# Single replacements in a nanobody against a ChsH2 OB-fold protein

The target is a bacterial ChsH2 C-terminal OB-fold domain-containing protein.

Target sequence: MSRRAPHLTHERTYFMSEENAASGPLPVVDFLKLPEGGDPFLEGHKCSSCDAVYLGERKACSKCGARGTIEATKLANTGTLYVYSIVHRSFPGIEVPYVSAIVDLDGGGTVKGNLINVEADPEKIEFGMPVEVVYKDALGRKDREGNSYLSYFFQPRS

Starting nanobody, numbered sequentially along the chain: QVQLVETGGGLVQAGGSLRLSCAASGNISILLLMGWFRQAPGKQRELVAAINDRGDTDYADSVKGRFTISRDNTKGSVYLQMNSLKPEDTAVYYCAAGSLYLLDDLWRYWGRGTQVTVSS

A model of the two together, with the target as the first chain:
């Protein structure tokens, strides 16, 4: 999907506020899908031959070698925490600490992202803990054209 | 989508200078972090310099004082001025960029690289 660059004077007719309802938030990555009239979701690509799941498109399965078996699939919104790291130092302009995580989604797909709504403390985070995907504004940041962005995060599932 | 294209590599004598340029095209307004990495044969790719959209910079210790990163936010371009070059600086240099919106994948976009060779 290609989105045309936002235009500050583009009057395409709808308002979430009076000034910018025309365009809603943009996704931060290609595999985050924002269907009209539906909820956001993560898209994967599943091999029908061996059930391997990838985030990017593939012509051939990297696991089993089959061709023509890769189909788009909607990834689950739940999973388990595989590994994490608490990042205490990063590039300028990035607030620390934050939790980088790798999550195994139910039904397939291993996805890297940030774990939020948890204290950044190893005594508060357990390997294998149940998590869910949430979709939120991307840290309150806008691009130079004023567009906001929707990102995905993981959080503990209660 | 963003595409990055490096130029300015080449062969230079030790002690000399080169200036690398990286042109970004596509949705360049999302590029809050840009930088340069390098990879010598048989070695891991390493960060050389990074710059954010406010002009704050970070450098590898091995290049501090010799290399300067700069950026033109309007053009979506990033530059690496390399002075006092040493044979150890010989590598393929890669432009990289990303969005601060994904803290777990800060370097999402990469160029194909440009060769820098420093002869002794």
């Amino acid at each position: 999907m290609s989105r045309r660059a936002p235009h500050l004077t583009h009057e395409r007719t709808y308002f979430m506020s009076e000034e910018n309802a025309a365009s809603g938030p943009l996704p931060v990555v290609d595999f985050l899908k924002l269907p009209e009239g539906g909820d956001p979701f993560l898209e994967g690509h599943k091999c029908s031959s061996c059930d391997a799941v990838y985030l990017g498109e593939r012509k051939a399965c990297s696991k089993c070698g089959a061709r023509g078996t890769i189909e788009a699939t909607k990834l689950a919104n739940t999973g388990t925490l595989y590994v994490y790291s608490i990042v205490h130092r990063s590039f300028p302009g990035i607030e620390v600490p934050y939790v980088s995580a790798i999550v195994d989604l139910d039904g397939g797909g291993t996805v890297k992202g940030n774990l939020i709504n948890v204290e950044a403390d190893p005594e508060k985070i357990e390997f294998g803990m149940p998590v869910e995907v949430v979709y939120k504004d991307a840290l309150g940041r806008k691009d130079r054209e004023g567009n906001s962005y929707l990102s995905y995060f993981f959080q503990p599932r209660s | 989508q963003v595409q990055l294209v490096e130029t300015g590599g080449g062969l230079v004598q030790a002690g000399g200078s080169l200036r690398l340029s990286c042109a970004a095209s596509g949705n360049i307004s999302i590029l809050l972090l840009m930088g340069w990495f390098r990879q010598a044969p048989g070695k891991q790719r390493e960060l050389v310099a990074a710059i954010n959209d406010r002009g704050d910079t970070d450098y590898a210790d091995s290049v501090k004082g010799r290399f300067t990163i700069s950026r033109d936010n309007t053009k979506g371009s990033v530059y690496l001025q390399m002075n006092s070059l040493k044979p150890e600086d010989t590598a393929v240099y890669y432009c990289a960029a990303g969005s601060l919106y994904l803290l777990d994948d800060l370097w999402r976009y990469w160029g194909r690289g440009t060769q820098v060779t420093v002869s002794s």

All structures and changes in binding are computed predictions, unconfirmed by measurement.

## Step 1: valine in place of Arg108

Valine in place of Arg108, in the binder's CDR3, ranks about level with the starting design, which remains the incumbent. Arginine rests against target Val29, whereas valine makes no lasting contact, suggesting that this interaction is dispensable.

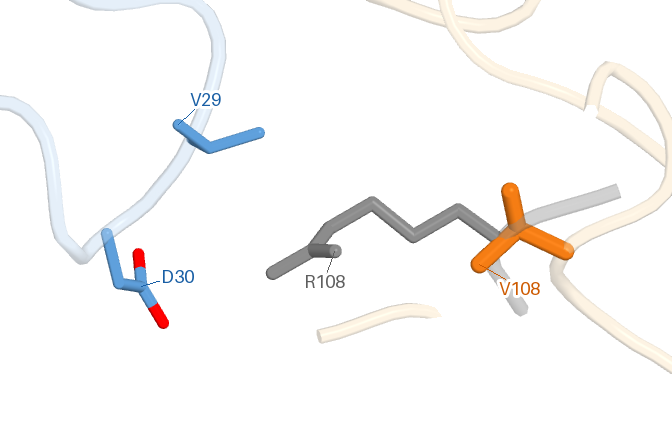
Valine (orange) in place of Arg108 (gray), with target Val29 and Asp30 (blue). Each close-up shows one of several predicted models, with close polar atoms joined by dashes; the description keeps to bonds found in a majority of the models.

## Step 2: methionine in place of Tyr101

Methionine in place of Tyr101, in CDR3, ranks far higher and is carried forward. It keeps the tyrosine's contacts with target Val28, Ala138, Arg141 and Tyr149 and adds Lys142 and Asp143. Binder Ser29 also gains a backbone hydrogen bond with target Arg144, against which binder Asn73 now packs. The flexible, unbranched side chain may fit this target loop better than a rigid ring.

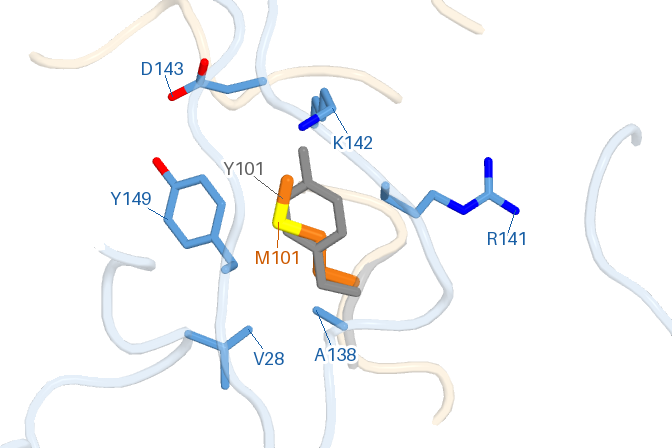
Methionine in place of Tyr101, with target Val28, Ala138, Arg141, Lys142, Asp143 and Tyr149.

## Step 3: glutamine in place of Ser29

Glutamine in place of Ser29, in CDR1, leaves the ranking essentially unchanged and is not kept. Packing against target Arg144 is lost, but the backbone hydrogen bond to it survives, as do contacts with target Asp143 and Glu145. A bond between backbones needs no particular side chain, which may explain the tolerance.

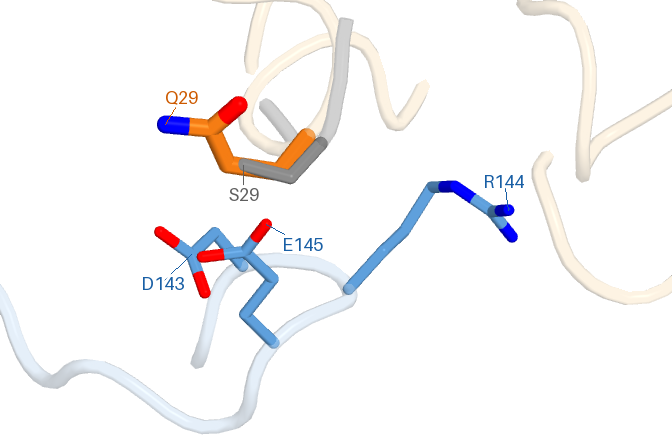
Glutamine in place of Ser29, with target Asp143, Arg144 and Glu145.

## Step 4: valine in place of Leu100

The calculation is indifferent to valine in place of Leu100, in CDR3, so leucine stays. Valine still touches target Ile94 and Arg141, though without leucine's backbone hydrogen bond to the latter. A smaller aliphatic group appears sufficient.

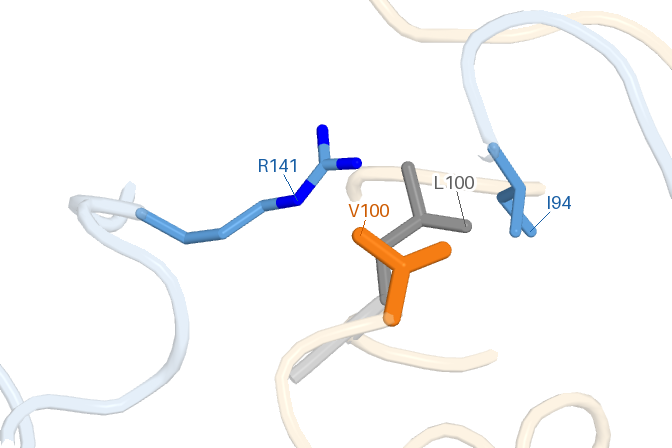
Valine in place of Leu100, with target Ile94 and Arg141.

## Step 5: glycine in place of Trp107

Glycine in place of Trp107, in CDR3, ranks lower than the incumbent. The contact with target Phe91 disappears, and binder Asp104 and Leu106 lose hold of target Gly113 and Ile94, respectively. Removing the side chain may loosen CDR3 as a whole.

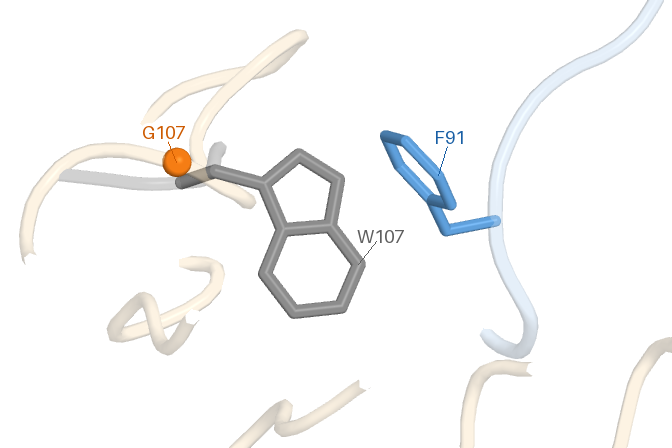
Glycine in place of Trp107, with target Phe91.

## Step 6: asparagine in place of Asp104

The calculation favors asparagine in place of Asp104, in CDR3, and this variant becomes the incumbent. Both residues lie against Lys112 and Gly113 in a target strand, but the hydrogen bond moves from the backbone of Gly113 to that of Lys112. The neutral amide, which unlike a carboxylate can donate hydrogen bonds, may suit this backbone better.

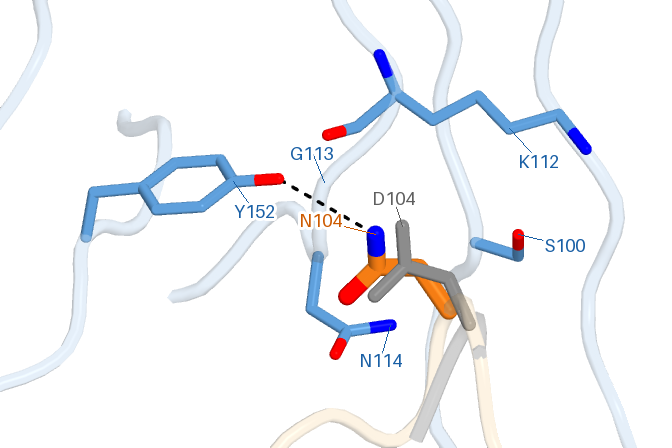
Asparagine in place of Asp104, with target Lys112, Gly113 and Asn114.

## Step 7: leucine in place of Met101

Leucine in place of Met101 is disfavored. This CDR3 position retains target Ala138, Arg141 and Tyr149 but loses Val28, Lys142 and Asp143. Although also hydrophobic, branched leucine probably lacks methionine's reach.

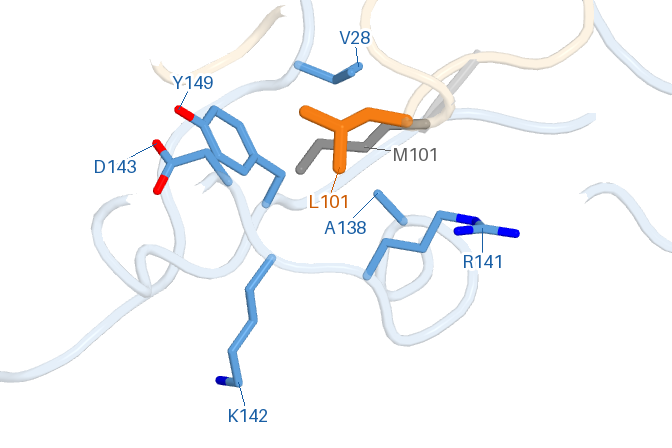
Leucine in place of Met101, with target Val28, Ala138, Arg141, Lys142, Asp143 and Tyr149.

## Step 8: methionine in place of Leu106

With methionine in place of Leu106, in CDR3, the design ranks about the same, and the incumbent stands. Leucine packs against target Phe91 and Ile94, while methionine only grazes Ser90, Phe91 and Tyr98. Gains elsewhere, including a salt bridge from binder Asp53 to target Arg144, may compensate.

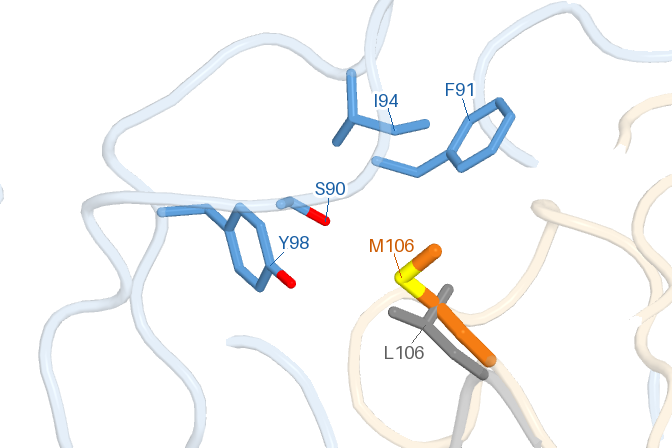
Methionine in place of Leu106, with target Ser90, Phe91, Ile94 and Tyr98.

## Step 9: tyrosine in place of Asn52

Tyrosine in place of Asn52, in CDR2, is neither favored nor disfavored and is not adopted. The hydrogen bond to the backbone of target Pro92 gives way to a glancing contact with target Phe91. Binder Asp53 again gains a salt bridge with target Arg144, possibly offsetting the loss.

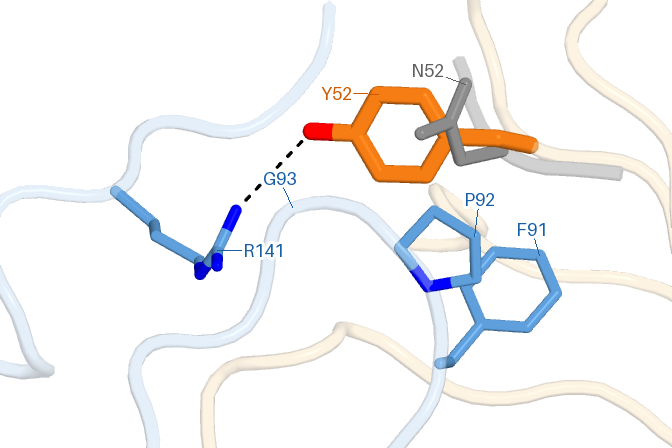
Tyrosine in place of Asn52, with target Phe91 and Pro92.

## Step 10: phenylalanine in place of Arg108

Phenylalanine in place of Arg108 ranks far lower. Where arginine now only brushes target Val29, the ring packs against Val29 and Phe31. However, the binder shifts, and its Ser29 loses the backbone bond with target Arg144 and the contact with Glu145. Since valine is tolerated here, the displacement is a likelier cause than the lost charge.

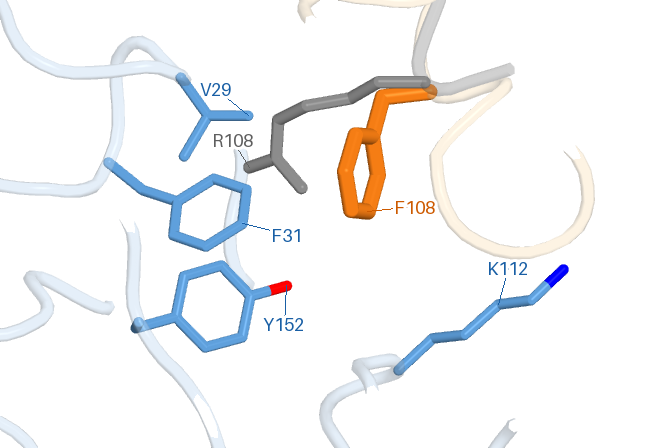
Phenylalanine in place of Arg108, with target Val29 and Phe31 and the previous binder superposed on the new pose.

## Step 11: tyrosine in place of Leu100

The calculation disfavors tyrosine in place of Leu100. Tyrosine keeps the contacts with target Ile94 and Arg141 and adds hydrogen bonds to Arg141 and the backbone of Pro92. Meanwhile, binder Asn52 loses its own bond to Pro92, and binder Leu32 leaves Arg141. The ring may crowd its neighbors where leucine and valine fit.

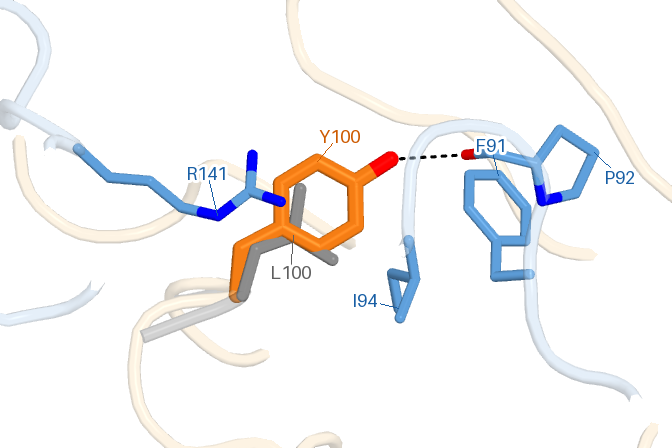
Tyrosine in place of Leu100, with target Pro92, Ile94 and Arg141.

## Step 12: isoleucine in place of Leu103

Isoleucine in place of Leu103, in CDR3, ranks lower. Both isomers contact target Ile94, Tyr98 and Leu139, but of the two hydrogen bonds from this residue's backbone, to target Tyr98 and Asn114, only the first remains. Branching nearer the main chain may disturb the local geometry.

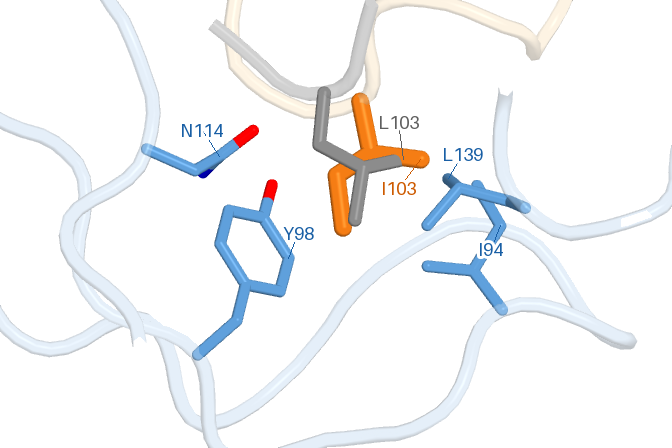
Isoleucine in place of Leu103, with target Ile94, Tyr98, Asn114 and Leu139.

## Step 13: tyrosine in place of Trp107

Tyrosine in place of Trp107 ranks higher, giving a new incumbent. Tryptophan touches target Phe91, whereas tyrosine has no persistent target contact, so its own contacts do not explain the gain. Binder Asn52, Asp56 and Asp58 now meet Phe91, although binder Leu47 leaves it and Ser29 and Asn52 each lose a hydrogen bond. A smaller ring might support CDR3, as glycine cannot, while letting CDR2 approach.

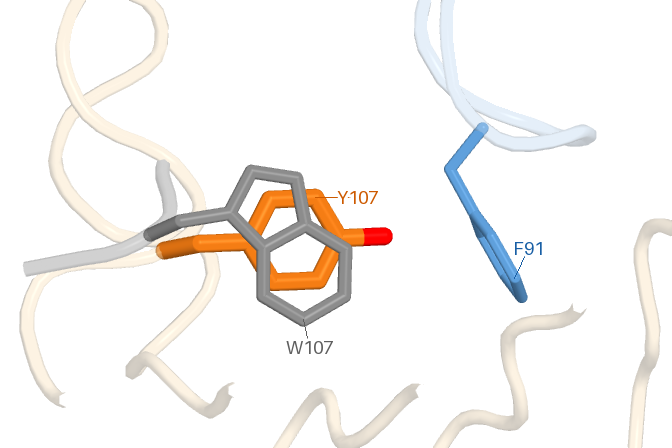
Tyrosine in place of Trp107, with target Phe91.

## Step 14: methionine in place of Leu32

Methionine in place of Leu32, in CDR1, is disfavored. In the incumbent, leucine merely skims target Lys142, Asp143 and Arg144, while methionine settles against target Arg141. The contacts offer no clear reason for the decline.

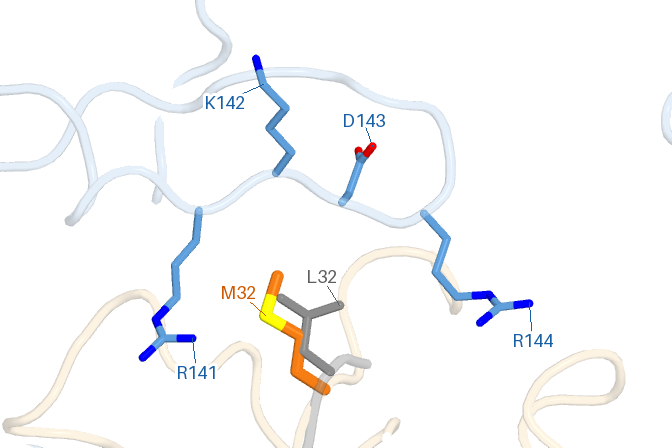
Methionine in place of Leu32, with target Arg141, Lys142, Asp143 and Arg144.

## Step 15: isoleucine in place of Asp56

Isoleucine in place of Asp56, in CDR2, roughly ties with the incumbent and is not retained. Either side chain lies against target Phe91, so charge seems to matter little here.

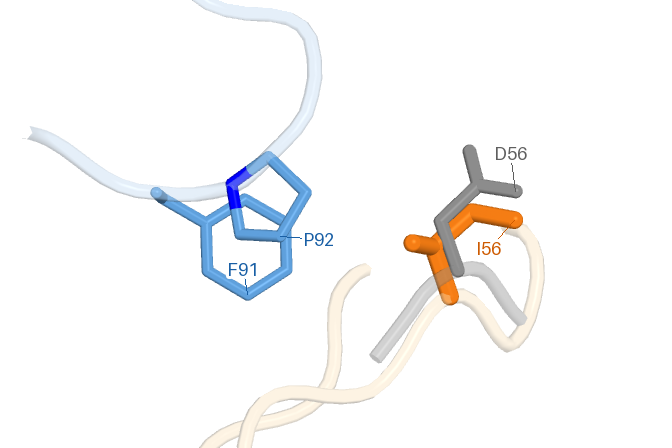
Isoleucine in place of Asp56, with target Phe91 and Pro92.

## Step 16: tyrosine in place of Leu32

The calculation strongly disfavors tyrosine in place of Leu32. Light contact with target Lys142 to Arg144 is exchanged for a hydrogen bond to the backbone of target Pro92. Despite some gains elsewhere, binder Asp56, Asp58 and Asn73 lose contact with target Phe91, Pro92 and Arg144, respectively. Like methionine, tyrosine may be too long for this position.

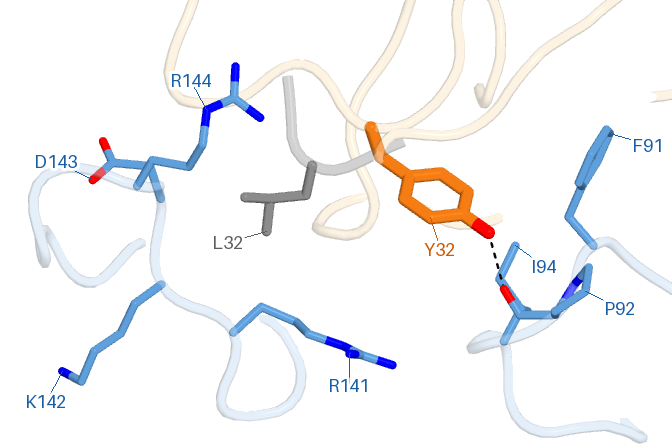
Tyrosine in place of Leu32, with target Phe91, Pro92, Lys142, Asp143 and Arg144.

## Step 17: arginine in place of Met101

Arginine in place of Met101 ranks far lower. The variant cannot be placed reliably on the target, so its contacts are unknown. Methionine sits among target Val28, Ala138, Arg141, Lys142 and Tyr149, a partly nonpolar, partly basic site that plausibly resists another positive charge.

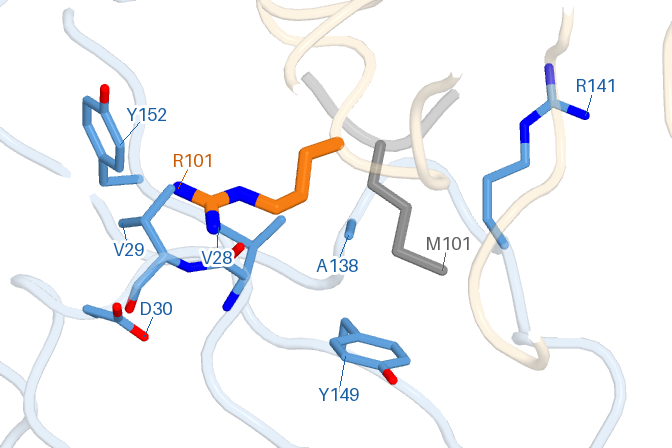
Arginine in place of Met101, superposed on the earlier design's pose, with target Val28, Ala138, Arg141 and Tyr149.

## The resulting design

The best design carries Met101, Asn104 and Tyr107. It ranks far higher than the starting nanobody, and its interface is predicted with confidence.

Final sequence: QVQLVETGGGLVQAGGSLRLSCAASGNISILLLMGWFRQAPGKQRELVAAINDRGDTDYADSVKGRFTISRDNTKGSVYLQMNSLKPEDTAVYYCAAGSLMLLNDLYRYWGRGTQVTVSS

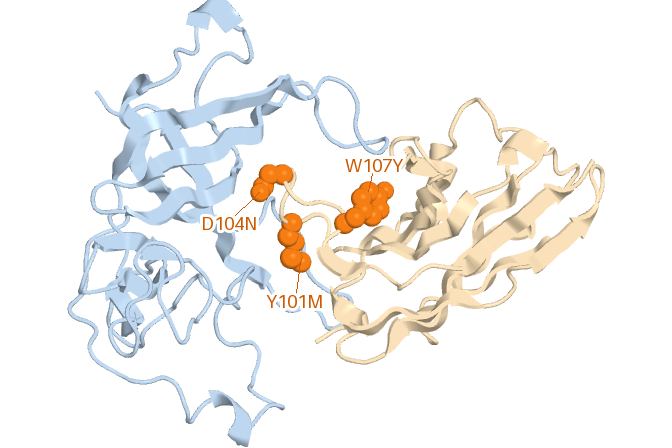
The final complex, with the target pale blue, the binder pale orange and the replaced side chains as orange spheres.

## What the predictions favor

CDR3 carries much of the modelled interface. The predictions favor a long, flexible, uncharged methionine at binder position 101, leucine at 103 with its backbone bonded to target Tyr98 and Asn114, a neutral amide at 104, and tyrosine at 107. Around this core, CDR2 and binder Leu33 meet target Phe91, while binder Ser29, Asp53 and Asn73 hold target Arg144.

Binder positions 29, 52, 56 and 106 each tolerate the one alternative tried, and 100 and 108 accept valine. The calculation argues against arginine, leucine or tyrosine at 101, isoleucine at 103, glycine at 107, methionine at 32, and aromatic rings at 32, 100 or 108. New local contacts do not ensure stronger predicted binding, particularly when neighboring residues lose theirs.